Engineer: The target is a YqcC-like domain-containing protein from Marinomonas, possibly just one domain of it, and the binder is a 66-residue minibinder.

Target: MVVDIKRYHDLADLVLDLEVLMRESGAWECPVPTDEALQSTIPFAADSMAFNQWIRYIMVPRFKVIIEDGGVLPHSSNIADYASEANLEISQEGQRKIVHCIRMIDQLLNQRMS

Starting design: MRRKSLLELFIEEIEKLKKEGISEKEYEILVEKVKKMVEKVKKGYAPNLFNISHSEFVKIMLKAIQ

Here is the predicted structure of the unmutated complex.
Amino acid sequence: MVVDIKRYHDLADLVLDLEVLMRESGAWECPVPTDEALQSTIPFAADSMAFNQWIRYIMVPRFKVIIEDGGVLPHSSNIADYASEANLEISQEGQRKIVHCIRMIDQLLNQRMS
Amino acid sequence: MRRKSLLELFIEEIEKLKKEGISEKEYEILVEKVKKMVEKVKKGYAPNLFNISHSEFVKIMLKAIQ
């Protein structure tokens, strides 16, 4: 078996932590993205989605499905680089905690299997 | 080690493409596109991102202008 169960459990813990931090800061409260935004695959071509919308409606659900199904984990992740510069319209401390959590997720996903 | 800005990370990837032989015009367009993307991120927008590295992102932008 090539599945690393600990990585999946660690990812699940971090995703839950992220949701808690988002709720505590107020960043979780955002509308469902438009169908146009959800269907776009071209960076900056036709869509604009707020960063907290992307976390709540794209990132978190996809990780939950991958974790539940034991699916293929992303081979690279650089989300915190964007999150650290985004205007989330929350307190600096709330954003710092969210960015730290996302960076832990990035680090987990970028680790090599040995 | 100091953490690099989003812009600095993308400029580094574009510089790698310059060493691989993209034209000066292509280089200038990529830098402009990255600057606009970073400004959108600072305003609170996310690109539609999942499972994409900075290197892959700049390569996608390059293909779009070729």

How does it sit?

Analyst: Every structure and outcome here is computed, with nothing measured at the bench. The binder's three helices gather around the target's Asp81, Tyr82 and Glu85 and its loop residues Pro43 and Phe44. The binder loop between helices 2 and 3 makes backbone hydrogen bonds to target Met49 and Phe51 and reaches target Trp54.

Engineer: Evaluate P47G with H54L: better binder, worse, or equivalent?

Analyst: Predicted worse, with no reliable pose. Binder Pro47 rests on target Phe44 and Tyr82, while His54, in helix 3, lies against target Asn78, Asp81 and Tyr82 and hydrogen-bonds to Asp81. Glycine may loosen the loop, and leucine's side chain cannot make that bond. Either could be responsible.

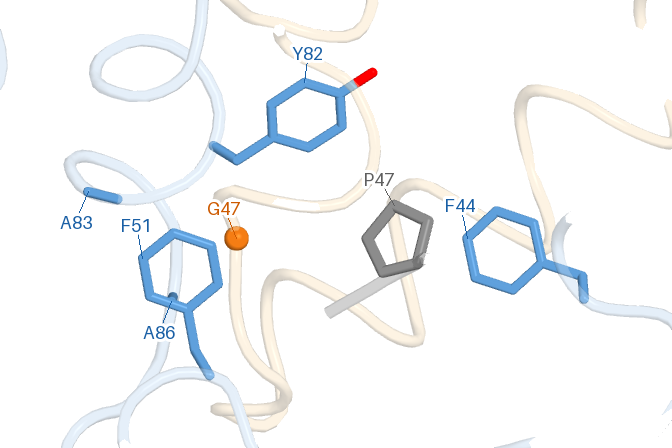
P47G laid onto the earlier pose near target Phe44 and Tyr82, with the old side chain gray, the new one orange and target residues blue. These views use one predicted model apiece and draw its polar contacts as dashes; only those that persist from model to model count as bonds in the text.

Engineer: Would A46S count as affinity-maturing?

Analyst: No, predicted affinity erodes and the placement becomes uncertain. Binder Ala46 bonds backbone to backbone with target Met49 and nestles against Phe51 and Trp54. A hydroxyl is probably costly to bury among those aromatic rings.

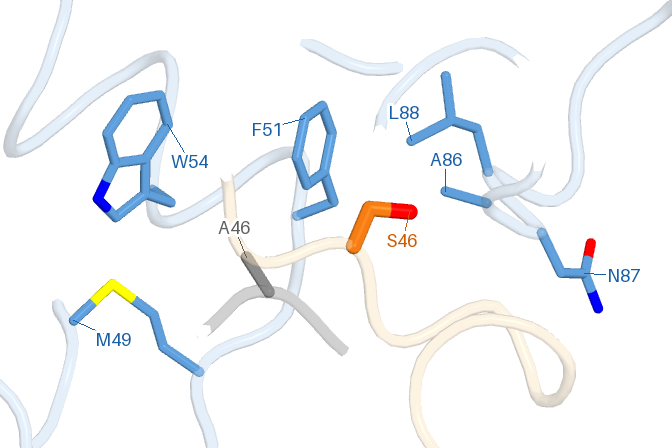
A46S laid onto the earlier pose beside target Met49, Phe51 and Trp54.

Engineer: Does V41A with Y45V disrupt association?

Analyst: Yes, modelled association suffers, and no convincing arrangement emerges. Binder Val41, in helix 2, covers target Tyr82, Glu85 and Ala86, whereas loop residue Tyr45 only grazes target Met49, Ala50 and Phe51. Both side chains shrink, so lost packing is plausible, but their effects can't be separated.

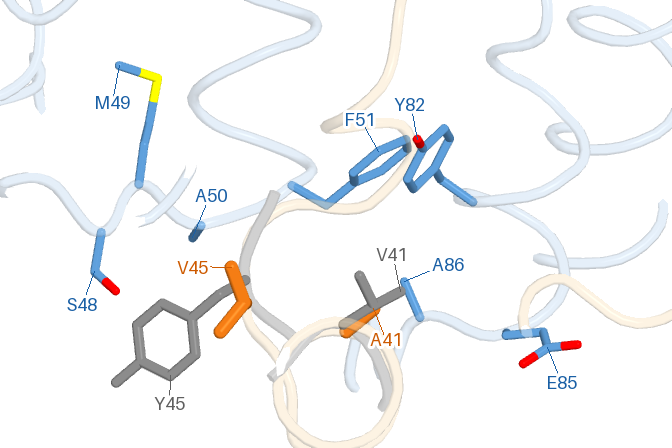
V41A and Y45V laid onto the earlier pose, with target Met49, Phe51, Tyr82 and Ala86.

Engineer: Consider F50N. Does it raise, lower or preserve binding?

Analyst: It lowers predicted binding and leaves the pose unresolved. From the binder's loop, Phe50 fits among target Trp54, Arg62, Phe63 and Pro74. That largely hydrophobic pocket suits a ring, and a small polar amide probably fills it poorly.

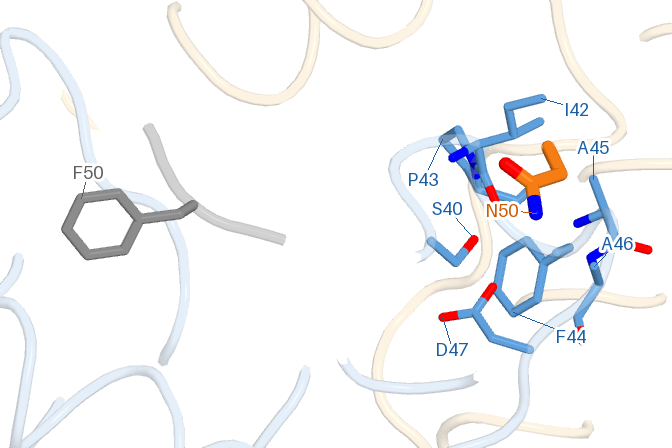
F50N laid onto the earlier pose, with target Ser40, Pro43 and Phe44 among the residues drawn.

Engineer: Does the variant with V38R and H54N bind more or less avidly than the best design so far?

Analyst: Less avidly, by prediction, and without a trustworthy pose. Binder Val38, in helix 2, just brushes target Glu85, so an arginine could conceivably pair with that acid. Asparagine at 54 can still hydrogen-bond but lacks histidine's ring to lay against target Tyr82. Both variants replacing His54 fare worse, though each carries a second change.

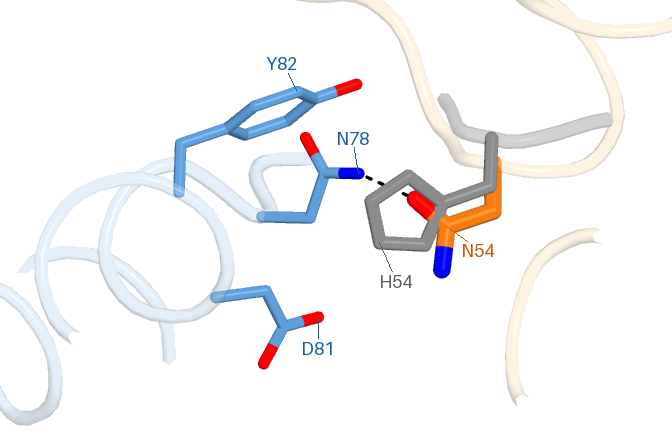
H54N beside target Asn78, Asp81 and Tyr82.

Engineer: I52A: keep or toss?

Analyst: Toss; predicted binding worsens and the docking is unreliable. Binder Ile52 has only glancing contact with target Ser76 and Asn78, which doesn't explain the loss. Its bulk may support the binder's own loop.

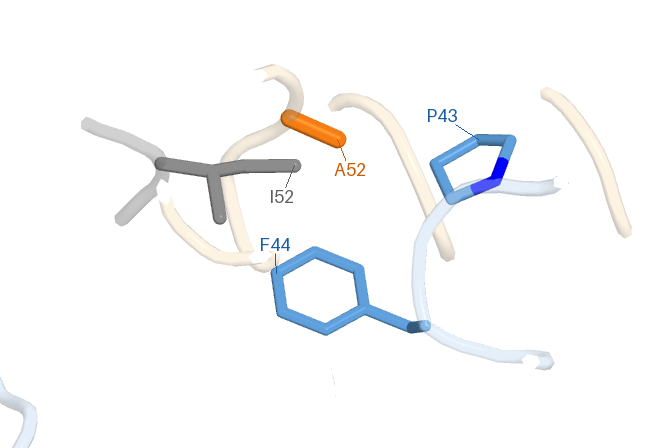
I52A with target Pro43 and Phe44.

Engineer: How does L49V with I52Y rate: better, worse or equivalent?

Analyst: A far better binder in the prediction. Binder Leu49 hardly reaches target Trp54, but Val49 packs against both Trp54 and Tyr82. The shorter, branched side chain may seat the loop more snugly. Binder Tyr52 only skims target Pro43, Ser76 and Asn78, and binder Asn48 gives up its bond to the backbone of target Ser40. The credit belongs to the pair, and both carry forward in the best design so far.

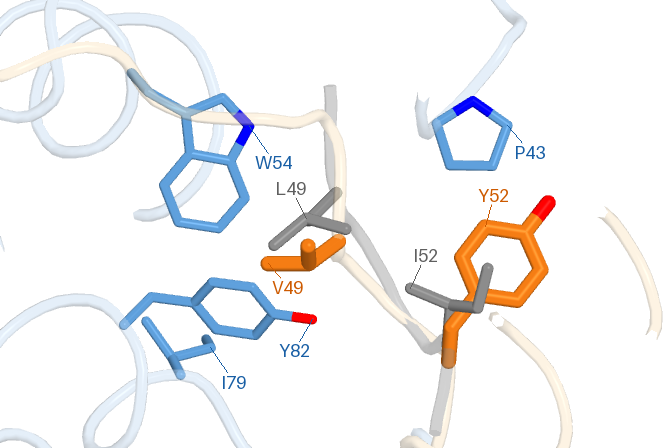
L49V and I52Y with target Pro43, Trp54, Ile79 and Tyr82.

Engineer: Would Y45V with A46V mature affinity?

Analyst: No, computed affinity falls. Binder Val45 now leans on target Ser48, replacing tyrosine's faint contacts with Met49, Ala50 and Phe51. Binder Val46 retains the backbone bond to target Met49 and the packing on Phe51 and Trp54, but binder Met37 loses its contact with target Tyr82. Extra bulk at 46 might shift the binder, though the change at 45 could matter too.

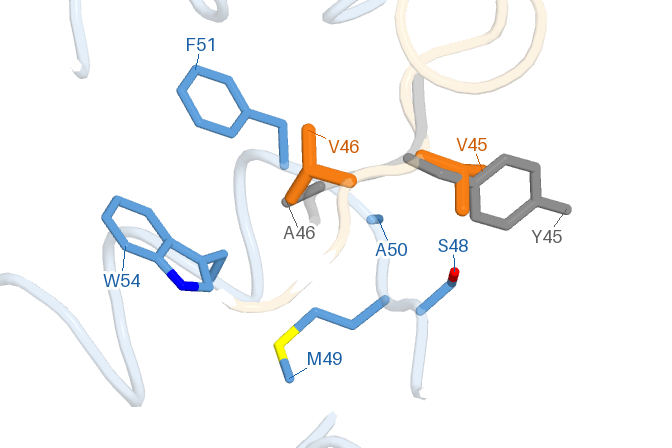
Y45V and A46V beside target Ser48, Met49, Phe51 and Trp54.

Engineer: Is association disrupted by N48S with Y52I?

Analyst: Yes, it is predicted to weaken. Binder Asn48 has a backbone bond with target Pro43; serine bonds to the backbone of target Ile42 instead. Binder Ile52 adds a backbone bond to target Asn78. Binder Val41 and Phe50 pick up target Phe44 and Ile79 respectively, but Met37 and Val49 both leave target Tyr82, and Phe50 leaves target Pro74. The new contacts apparently don't repay the lost packing.

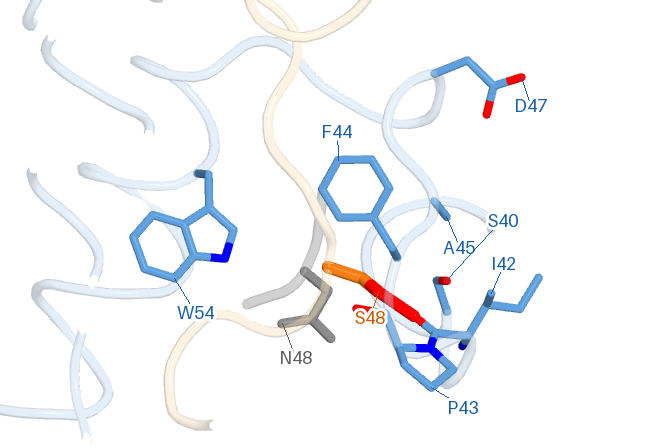
N48S near target Ile42, Pro43 and Trp54.

Engineer: Take N48R with Y52A. Is binding raised, lowered or preserved?

Analyst: Lowered, in the model. Binder Arg48 bonds to the backbone of target Ala37 in place of the link to Pro43, and Ala52 loses tyrosine's slight touch on that same target proline. Both variants altering these two positions lose the Pro43 link, which hints that it matters without isolating either change.

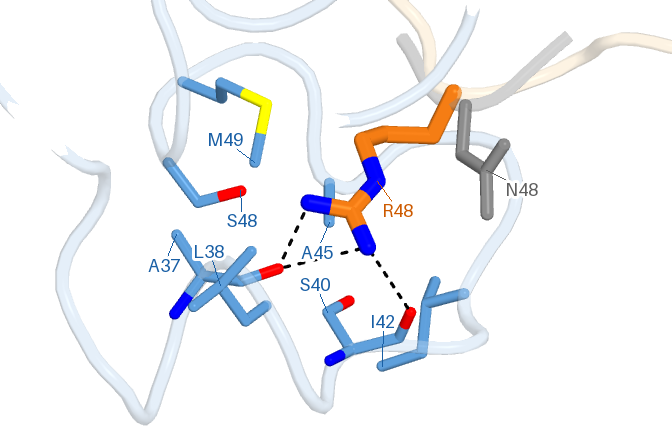
N48R near target Ala37, Ser40 and Ile42.

Engineer: With R3W and S53Q, is binding more or less avid?

Analyst: Much less avid, as predicted, with no dependable pose. Binder Arg3 lies against target Arg103, so tryptophan would remove a like-charge pairing, at the price of a bulky ring. Binder Ser53 has a backbone bond to target Ser76 just before helix 3. Serine often caps a helix, and glutamine may do that less well, but the cause stays open.

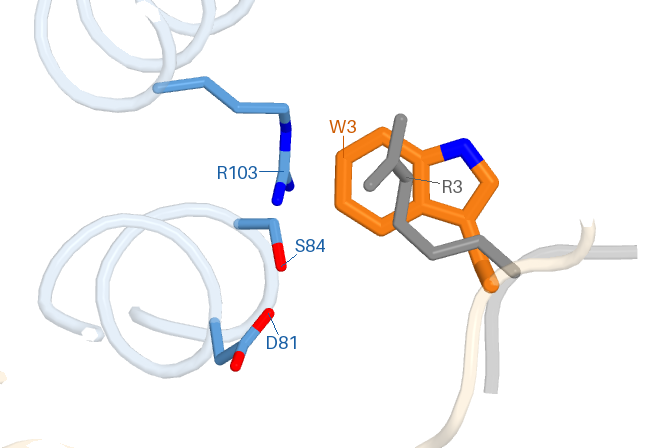
R3W laid onto the earlier pose near target Asp81, Ser84 and Arg103.

Engineer: Keep or toss L6I with A46P?

Analyst: Toss; expected binding drops sharply and the binder finds no clear position. Binder Leu6, in helix 1, packs against target Asp81 and Tyr82, with a backbone bond to Glu85. Isoleucine branches closer to the backbone and may fit differently. Proline at binder position 46 removes the amide hydrogen and constrains the loop just where it pairs with target Met49. Either could upset the fit.

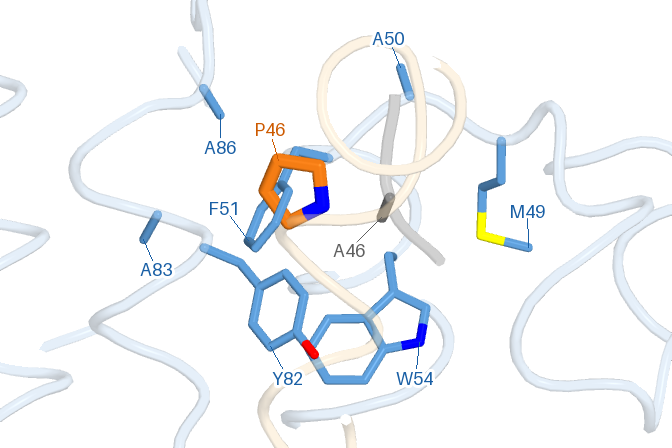
A46P laid onto the earlier pose beside target Met49, Phe51 and Trp54.

Engineer: Evaluate M37V with Y52A against the best design so far.

Analyst: Predicted far worse, with no settled pose. Binder Met37 extends from helix 2 to target Tyr82, which valine may be too short to reach. Alanine strips away binder Tyr52's ring near target Pro43, Ser76 and Asn78. Y52A retains a pose when paired with N48R, so M37V probably contributes, though it never appears alone.

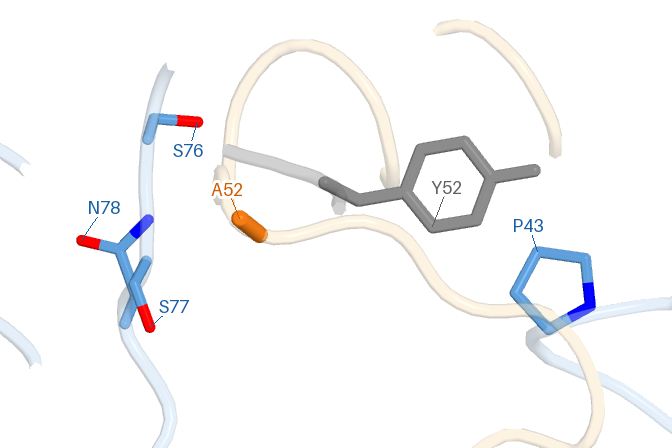
Y52A laid onto the earlier pose near target Pro43, Ser76 and Asn78.

Engineer: Is N51G an affinity-maturing change?

Analyst: Yes, predicted affinity rises, and it joins the best design so far. Binder Asn51 rests on target Pro74, while glycine only skirts Pro74, His75 and Ser76. However, binder His54 gains a backbone bond to target Asn78. Glycine's freedom may let the loop turn so that helix 3 settles closer.

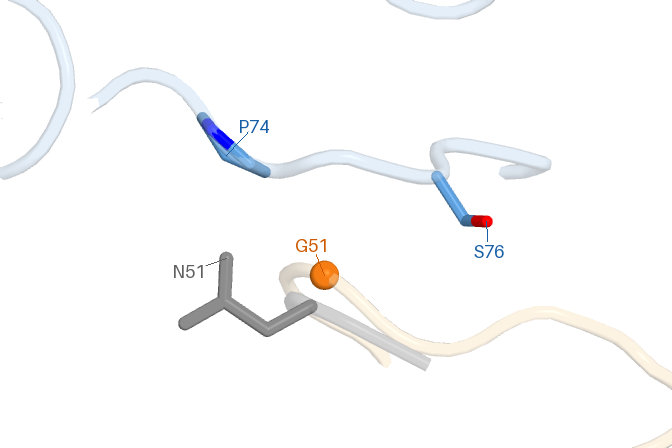
N51G beside target Pro74 and Ser76.

Engineer: Do F10L and K40N together disrupt association?

Analyst: No, modelled association is strongly promoted, and both carry forward. In helix 1, binder Phe10 packs on target Tyr82, which leucine scarcely touches. In helix 2, binder Lys40 lies along target Ala46 and Asp47, forming a salt bridge with Asp47. Asparagine gives that up, keeps the Ala46 packing and bonds to its backbone. The smaller residues may allow a closer fit, but the contacts don't readily explain so large a gain, and neither change is isolated.

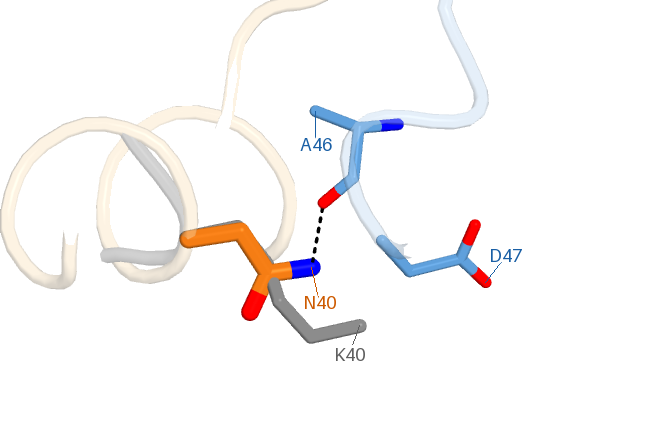
K40N beside target Ala46 and Asp47.

Engineer: Consider L6F. Does binding rise, fall or hold?

Analyst: It falls steeply in the prediction, and no credible pose remains. Binder Leu6 fits against target Asp81 and Tyr82, with its backbone bonded to Glu85. Phenylalanine is also hydrophobic, so its larger, rigid shape is the likely problem. The earlier variant containing L6I is consistent with a site particular about shape.

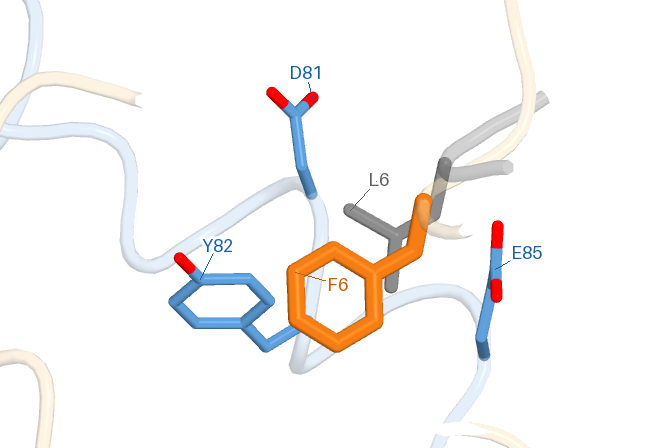
L6F beside target Asp81, Tyr82 and Glu85.

Engineer: Does the N40T variant bind more or less avidly?

Analyst: About equally avidly, by prediction, so Asn40 stays. Threonine loses the bond to the backbone of target Ala46 but packs on both Ala46 and Asp47. Binder Tyr45 meanwhile moves from target Ala46 to Met49. That hydrogen bond therefore seems dispensable, or offset by the packing.

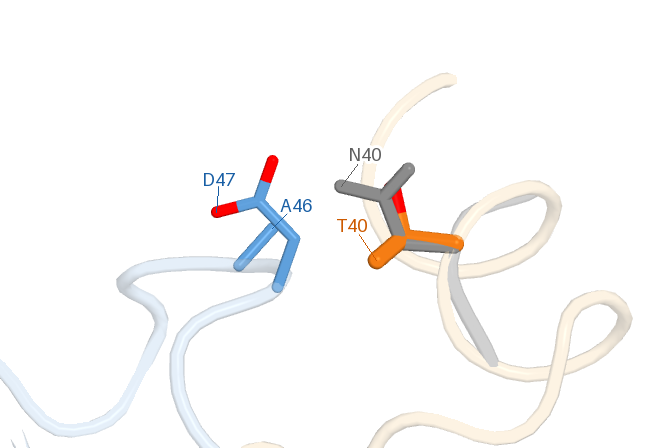
N40T beside target Ala46 and Asp47.

Engineer: Which design is best overall?

Analyst: The one carrying F10L, K40N, L49V, N51G and I52Y. It has a confidently modelled interface and is predicted to bind far better than the start.

Final design: MRRKSLLELLIEEIEKLKKEGISEKEYEILVEKVKKMVENVKKGYAPNVFGYSHSEFVKIMLKAIQ

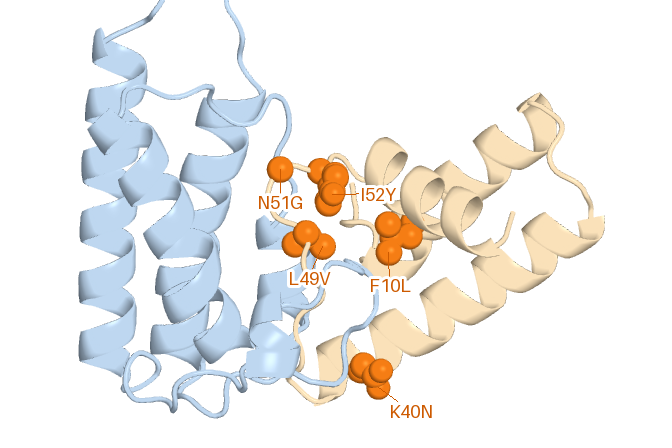
The whole final complex, with the target pale blue, the binder pale orange and side chains that differ from the start as orange spheres.

Engineer: So what does this target want from a binder?

Analyst: The predictions favor closely fitted hydrophobic side chains around target Trp54 and Tyr82. Binder Phe50 fills the pocket of target Trp54, Met59, Arg62, Phe63, Ile66 and Pro74. Binder Leu6, Met37, Val41, Pro47 and Val49 surround target Tyr82, joined by His54, which also hydrogen-bonds to target Asp81. Binder Phe57, Met61 and Ala64 cover target Phe44, though none is varied.

They also favor a binder loop that offers its backbone, with Gly44, Ala46 and Asn48 pairing with target Phe51, Met49 and Pro43 respectively. Binder position 46 does best with alanine, 51 with glycine and 40 with a small polar residue, either asparagine or threonine. Tyr52 with Val49, and Leu10 with Asn40, are supported as pairs.

They disfavor polar replacements such as serine at binder position 46 or asparagine at 50, phenylalanine at 6, and trimming 52 to alanine. Less certainly, they argue against replacing binder His54 or Asn48, or shortening Met37.